# Designing a minibinder against a Bradyrhizobium proteic killer suppression protein

A surface that mixes positive charges with exposed nonpolar groups poses a double problem. A binder must cover the nonpolar patches while compensating any charged or polar group that loses its water. The site studied here, on the proteic killer suppression protein from Bradyrhizobium, was of this kind, with arginines and lysines scattered among aliphatic side chains, prolines and a phenylalanine.

Target sequence: MIRNFKGKFAEPILQGRRVPKGFPANLAKVARRKLIMVDAATFLEALNSPPGNRLEALRGDLAGKHSIRINDQWRVVFRWTDAGPEDVEMIDYH

Starting minibinder, 86 residues long: QKPPKVLTFSLDDEKDKKKGKKGKGYYQFYLFEDEPDDKPTYLEFLKEEIEFLKKNFKKIKKKVGGKILKEFLDLYEELYNKLKNQ

A model of the two together, with the target as the first chain:
């Protein structure tokens, strides 16, 4: 279960609320589906499936975090902990 | 909102579990009832999911049963064909 959010997009989108400015409204349902998967995951490797998630360990400024794919441009980024996913956010990552 | 139906299974061999290869063969596939809004991206996802379930059909059937596996495949293919023809 997601422990906390970062940025302005992920929490309203997961809740099915109005899409904030700066996130493409036409991706809201795909993004919400990915957030539901992150929220439901009981361990990190559960997010390797479905394969379209393209689960990836991030590097550089985002070292220690992972991402799953929304589309070619946007990802859900999070820090995995034993207590669940933290700092869950949507990032433009192209 | 209504939680999606989830197909969950493991394809790990007993031999791999003994070697500590846990989770590599763990799979979850989701069935959402609403239509996606970004159709090209979702068609790509559906195609990969259908291909995987078909390629491994016999193994998955032994884990979860034929009824639920066919339900997921039939609905995935129906949605794929609907979205492809739009």
């Amino acid at each position: 279960m997601i422990r906390n959010f970062k940025g302005k997009f992920a929490e309203p989108i997961l809740q099915g609320r109005r899409v904030p400015k700066g996130f493409p409204a036409n991706l809201a349902k795909v993004a919400r589906r990915k957030l539901i998967m992150v929220d439901a995951a009981t361990f990190l490797e559960a997010l390797n499936s479905p394969p379209g998630n393209r689960l990836e360990a991030l590097r550089g400024d985002l070292a220690g975090k992972h991402s799953i794919r929304i589309n070619d441009q946007w990802r859900v980024v999070f820090r995995w902990t034993d207590a669940g996913p933290e700092d869950v956010e949507m990032i433009d990552y192209h | 909102q209504k939680p999606p139906k989830v197909l969950t299974f493991s394809l790990d061999d007993e031999k791999d579990k003994k070697k500590g290869k846990k989770g590599k063969g763990y799979y979850q596939f989701y069935l959402f009832e609403d239509e996606p809004d970004d159709k090209p991206t979702y068609l790509e996802f559906l195609k990969e999911e259908i291909e995987f379930l078909k390629k491994n059909f016999k193994k998955i059937k032994k884990k979860v049963g034929g009824k639920i596996l066919k339900e997921f495949l039939d609905l995935y293919e129906e949605l794929y064909n609907k979205l492809k023809n739009q």

All structures and binding effects came from computer modelling of the interface, not from measurement. Each step mutated the best design so far, called the reference, and was compared with it.

## Step 1: Glu49→Leu

Glu49→Leu, in the binder's second helix, was predicted to be severely damaging. The glutamate had rested against the target's Pro50, and without it the binder could not be placed reliably. Leucine might seem a natural partner for a proline ring, so the result suggested that this position needed more than nonpolar contact.

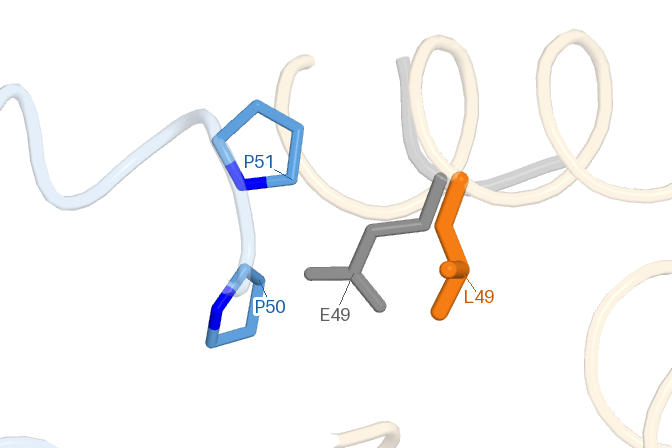
Glu49→Leu is overlaid on the reference pose, with the old side chain in gray, the new one in orange and the target's Pro50 and Pro51 in blue. These views use one predicted model apiece and draw its polar contacts as dashes; the text follows the consensus of the predictions, so the two can differ.

## Step 2: Lys5→Arg and Phe45→Glu

With Lys5→Arg in the first strand and Phe45→Glu in the second helix, predicted affinity was lower. Lys5 had made no lasting contact, whereas Phe45 had lain against the target's Lys34 and Gly52. Losing the ring was a plausible cause, but the mutations were not separated and the variant's binding geometry was uncertain.

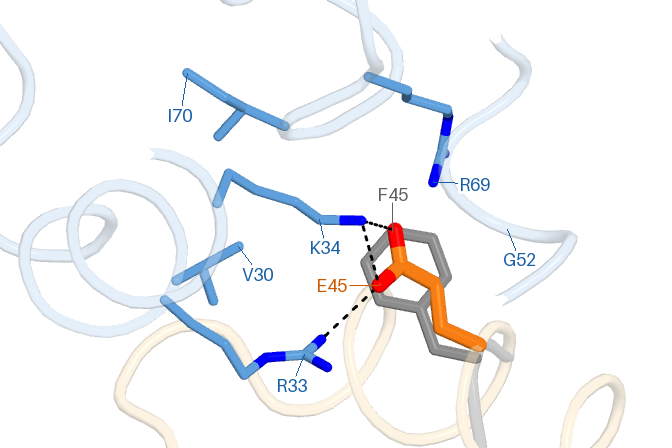
Phe45→Glu is shown among target residues including Lys34, Gly52 and Arg69.

## Step 3: Tyr30→Phe and Glu44→Asp

Tyr30→Phe in the second strand and Glu44→Asp in the second helix together gave a predicted loss. The ring at position 30 stayed on the target's Met37 but exchanged Pro50 for Ala40. Glu44 had formed salt bridges with the target's Arg54 and Arg69, while aspartate, one methylene shorter, found no stable partner. The binder's Thr41 also left the target's Asn71. Either mutation could have been responsible.

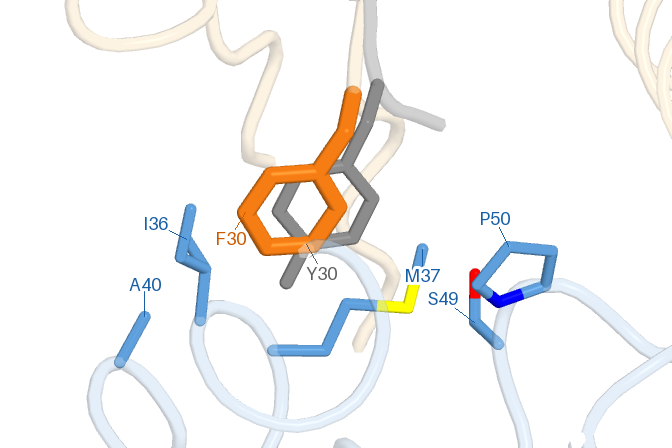
Tyr30→Phe appears with nearby target residues, including Met37, Ala40 and Pro50.

## Step 4: Glu49→Arg

The Glu49→Arg variant was predicted to bind far more weakly. Where glutamate had touched the target's Pro50, arginine yielded no dependable model of the complex. Both leucine and arginine had removed a negative charge, which hinted that an acid here suited this largely basic site, even without a salt bridge.

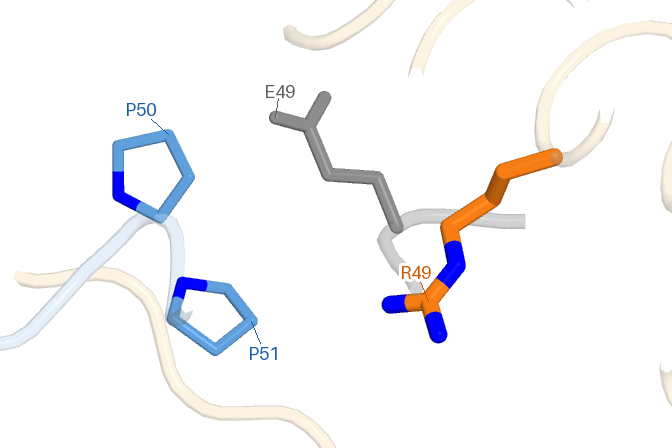
Glu49→Arg is superimposed on the reference pose beside the target's Pro50 and Pro51.

## Step 5: Tyr26→Arg

In the second strand, Tyr26→Arg was predicted to impair binding. Tyrosine had covered the target's Phe43 and Ala46, and the variant had no well-defined position on the target. A flexible, charged side chain was probably a poor substitute for a ring on this nonpolar patch.

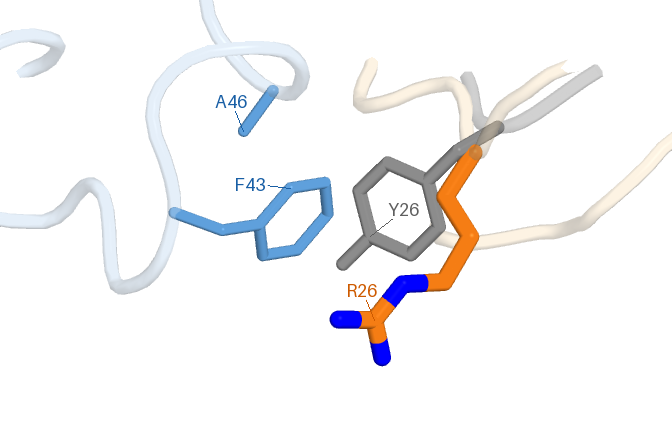
Tyr26→Arg is drawn with the target's Phe43 and Ala46.

## Step 6: Tyr26→Leu and Gln28→Leu

Two mutations in that strand, Tyr26→Leu and Gln28→Leu, produced a large predicted loss. In the reference, Tyr26 met the target's Phe43 and Ala46, and the backbone of Gln28 hydrogen-bonded to the target's Ser49. The new complex was too uncertain to interpret, but hydrophobicity alone did not appear to be enough along this strand.

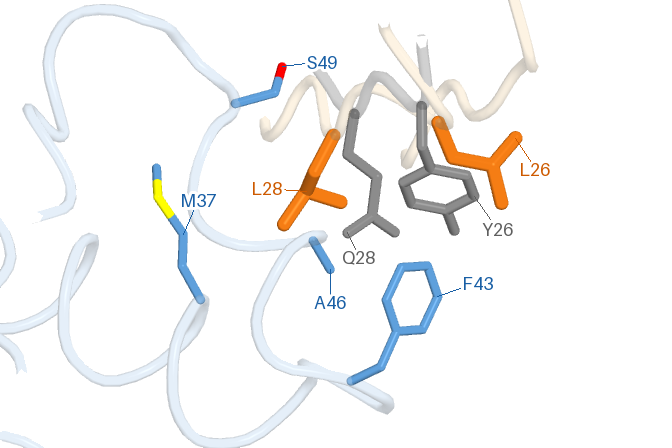
Tyr26→Leu and Gln28→Leu are overlaid on the reference pose near the target's Met37, Phe43, Ala46 and Ser49.

## Step 7: Pro3→Glu and Glu49→Asp

Combining Pro3→Glu, in the N-terminal loop, with Glu49→Asp was predicted to be advantageous, and this variant replaced the starting design as the reference. Position 3 had no persistent contact before or after. Asp49 only grazed the target's Pro50 and Pro51, and the binder's Glu44 came close to a like charge, the target's Asp72.

These contacts did not explain the gain. Keeping an acid at position 49 and adding another at position 3 may have suited the positive surface, although neither mutation could be credited alone.

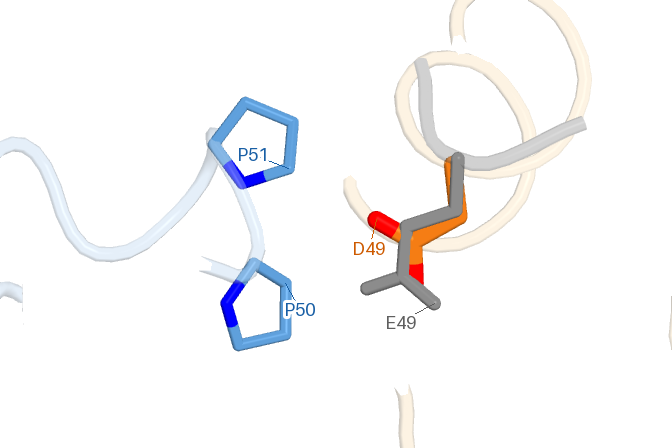
Glu49→Asp is shown next to the target's Pro50 and Pro51.

## Step 8: Tyr26→Arg and Tyr30→Thr

After Tyr26→Arg and Tyr30→Thr, predicted affinity was much lower. The second strand lost two rings, one that had covered the target's Phe43 and Ala46 and one that had lain by its Met37, and no trustworthy arrangement emerged. Tyr26→Arg had already been unfavorable alone, and the small threonine may have compounded the loss of nonpolar contact.

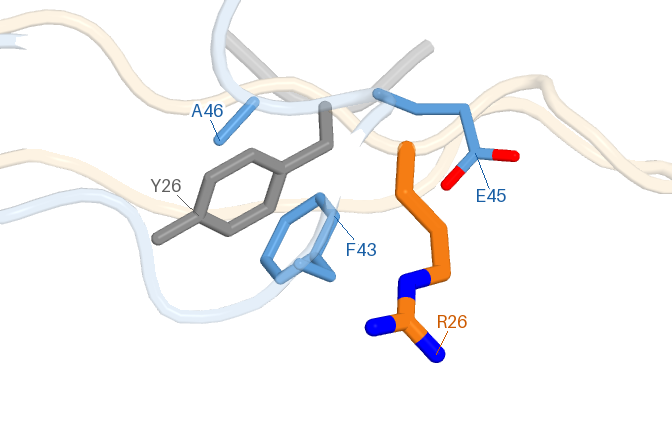
Tyr26→Arg appears alongside the target's Phe43, Glu45 and Ala46.

## Step 9: Phe29→Tyr and Asp38→Asn

A variant carrying Phe29→Tyr in the second strand and Asp38→Asn in the following loop was predicted to bind more weakly. Both positions kept their target partners, Pro50 and Pro51 for the ring and Leu27 for the loop residue, so the contacts offered no explanation. Adding a hydroxyl near the prolines or removing a negative charge might each have carried a cost.

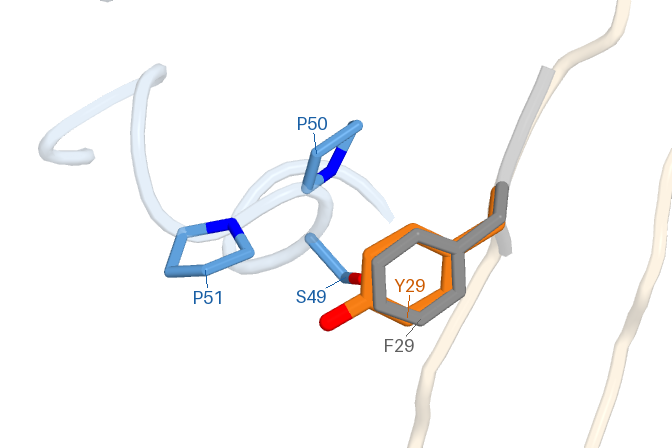
Phe29→Tyr is drawn beside the target's Ser49, Pro50 and Pro51.

## Step 10: Gln28→Phe

Gln28→Phe was predicted to be tolerated, with binding about unchanged, and the reference was kept. The backbone hydrogen bond to the target's Ser49 survived, and the new ring reached its Phe43 and Ala46. Meanwhile, the binder's Tyr26 lost the target's Ala46, and the binder's Phe32 lost the target's Met37. The added contacts seemed to be offset by those given up.

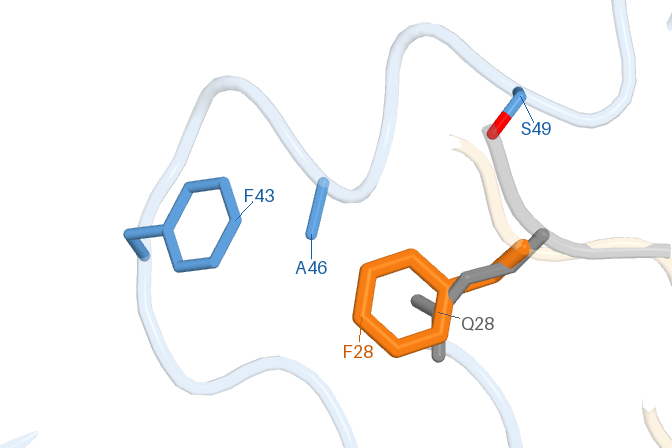
Gln28→Phe is shown with the target's Phe43, Ala46 and Ser49.

## Step 11: Gln1→Asp and Phe32→Leu

The loop mutations Gln1→Asp and Phe32→Leu were predicted to impair binding greatly. Gln1 had leaned on the target's Arg32, and Phe32 on its Arg33 and Met37. The variant's placement was unresolved. An aromatic face can interact with arginine in a way that leucine cannot, which offered one possible reason, though the terminal mutation may also have mattered.

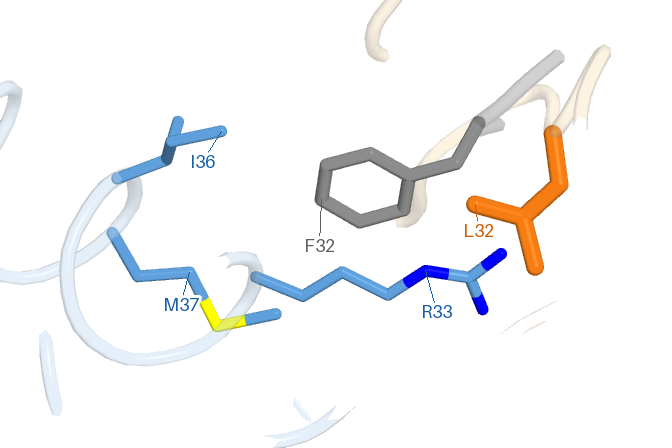
Phe32→Leu is superimposed on the reference pose near the target's Arg33, Ile36 and Met37.

## Step 12: Phe29→Tyr and Glu44→Pro

Pairing Phe29→Tyr with Glu44→Pro brought a large predicted loss. The ring left the target's Pro50 and Pro51 and merely brushed its Ser49. Pro44 removed the charge near the target's Asp72 but made no stable contact, and the binder's Tyr42 and Phe45 lost their packing against the target's Arg33 and Lys34, respectively. Proline lacks a backbone NH and may have distorted the second helix, although it was not tested alone.

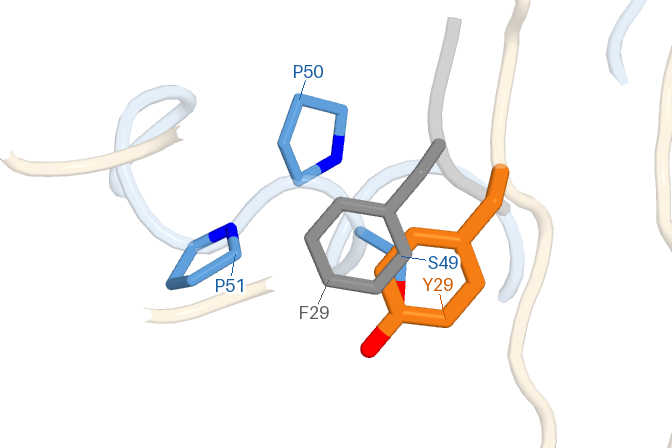
Phe29→Tyr appears by the target's Ser49, Pro50 and Pro51.

## Step 13: Phe32→Glu and Asp49→Met

Phe32→Glu with Asp49→Met was predicted to be highly damaging. The pair removed the ring that lay on the target's Arg33 and Met37, along with the acid near its Pro50 and Pro51, and gave no reliable bound structure. This agreed with earlier hints that both features mattered, without showing which mattered more.

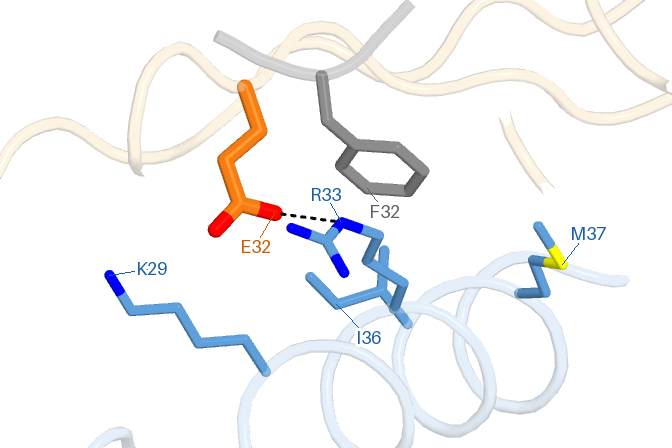
Phe32→Glu is drawn among the target's Lys29, Arg33, Ile36 and Met37.

## Step 14: Phe45→Trp

With Phe45→Trp, the binder was predicted to bind far more tightly, and it became the reference. Phenylalanine had touched the target's Lys34 and Gly52. The larger indole spanned the target's Val30, Arg33, Lys34 and Ile70 and hydrogen-bonded to the Ile70 backbone. Elsewhere, the binder's Asp38 gained hydrogen bonding to the target's Asn26, including between their backbones, while the binder's Thr41 left the target's Asn71.

Tryptophan probably suited this site because it combined a broad nonpolar face with an NH donor that phenylalanine lacks.

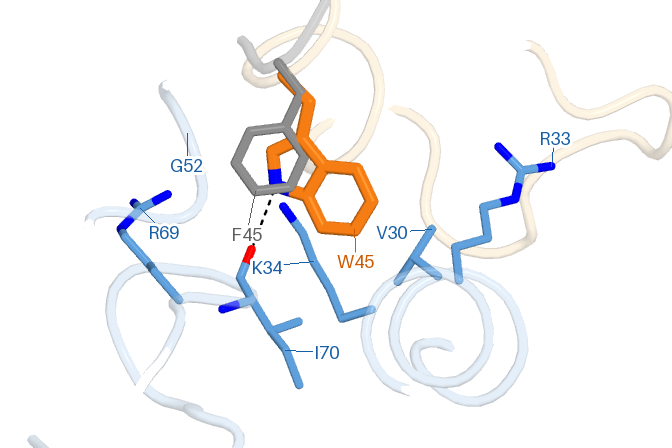
Phe45→Trp is shown with target residues including Val30, Arg33, Lys34 and Ile70.

## Step 15: Trp45→Asp

Trp45→Asp lowered predicted affinity. Aspartate formed salt bridges with the target's Lys34 and Arg69 but gave up the indole's packing and its bond to the target's Ile70. The binder's Asp38 also lost its bonds to the target's Asn26, although Thr41 regained the target's Asn71. Charge pairing, which carries a desolvation cost, apparently could not replace a well-fitted ring.

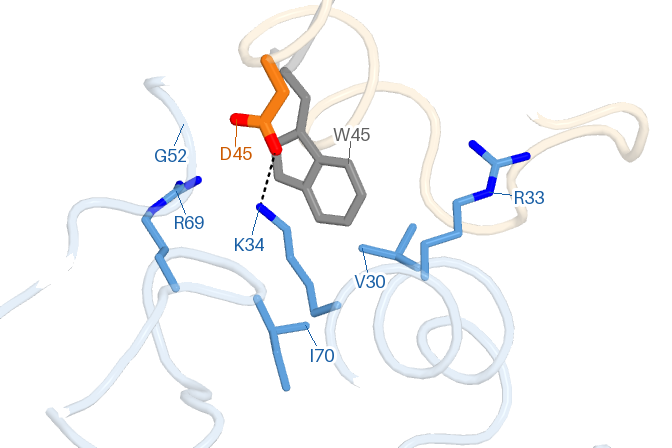
Trp45→Asp appears amid target residues including Lys34, Arg69 and Ile70.

## Step 16: Asp37→Glu

Asp37→Glu, in the loop before the second helix, caused a large predicted loss. Aspartate had nestled against the target's Asn26, Leu27 and Lys29 and hydrogen-bonded to the backbone of its Ala28, Lys29 and Val30. Glutamate only skimmed the target's Ala25, Asn26 and Lys29, and the binder's Asp38 lost a hydrogen bond to Asn26. New contacts from the binder's Pro36 and Tyr42, to the target's Val30 and Arg33 respectively, did not compensate.

Asp37 probably capped the exposed NH groups at the start of a target helix, where one extra methylene could misplace the carboxylate.

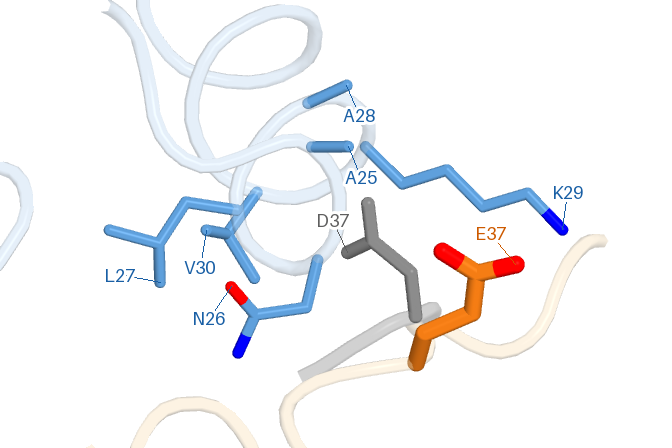
Asp37→Glu is drawn against the target segment from Ala25 to Val30.

## Step 17: Val6→Thr and Leu79→Lys

Val6→Thr in the first strand and Leu79→Lys in the third helix were together predicted to improve binding, and both were kept. Neither position made lasting contact with the target before or after. The binder's Asp37 added a hydrogen bond to the backbone of the target's Leu27, and Asp49 settled against the target's Pro50. However, the binder's Phe32 left the target's Met37, and Asp38 lost a hydrogen bond to the target's Asn26. The effect was presumably indirect, and its source remained unclear.

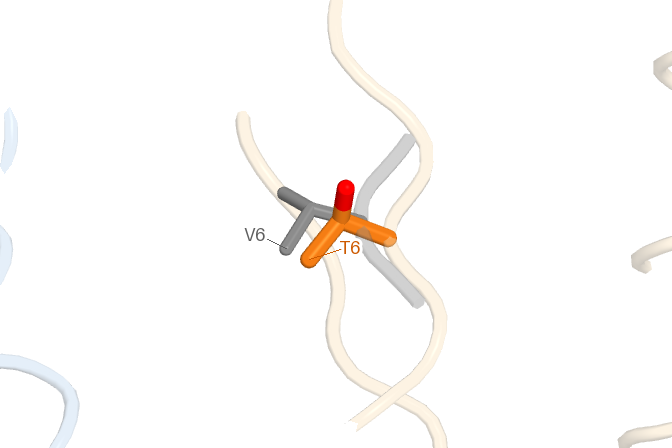
Val6→Thr is shown with no target residue near enough to be drawn.

## The final design and what the target favored

The best design carried Pro3→Glu, Val6→Thr, Phe45→Trp, Glu49→Asp and Leu79→Lys. Its interface was modelled with confidence, and its predicted affinity was far higher than that of the starting design.

Final sequence: QKEPKTLTFSLDDEKDKKKGKKGKGYYQFYLFEDEPDDKPTYLEWLKEDIEFLKKNFKKIKKKVGGKILKEFLDLYEEKYNKLKNQ

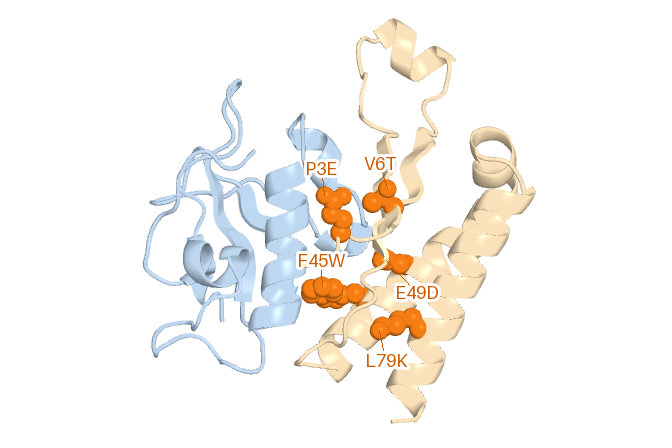
The whole final complex is shown with the target in pale blue, the binder in pale orange and the side chains that differ from the start as orange spheres.

The predictions favored tryptophan at binder position 45, where it covered the target's Val30, Arg33 and Lys34 and bonded to the backbone of its Ile70. They also favored aspartate at position 37, fitted to the target backbone from Leu27 to Val30, and an acid at position 49, beside the target's Pro50.

Around these, the preferred designs kept a row of binder aromatics: Tyr26 on the target's Phe43 and Ala46, Phe29 on its Pro50 and Pro51, Tyr30 on its Met37 and Pro50, and Phe32 on its Arg33 and Ile36. Of these, only Tyr26 was mutated alone. Binder position 28 bonded through its backbone and accepted either glutamine or phenylalanine. The binder's Asp34, Glu44 and Glu48 paired with the target's Arg33, Arg69 and Arg54, respectively, though their separate contributions were not established.

The predictions argued against lengthening the binder's Asp37, putting leucine or arginine at position 49, and probably placing proline in the second helix. They also disfavored trading interface rings for charged side chains, even where a new acid could form salt bridges with this basic surface.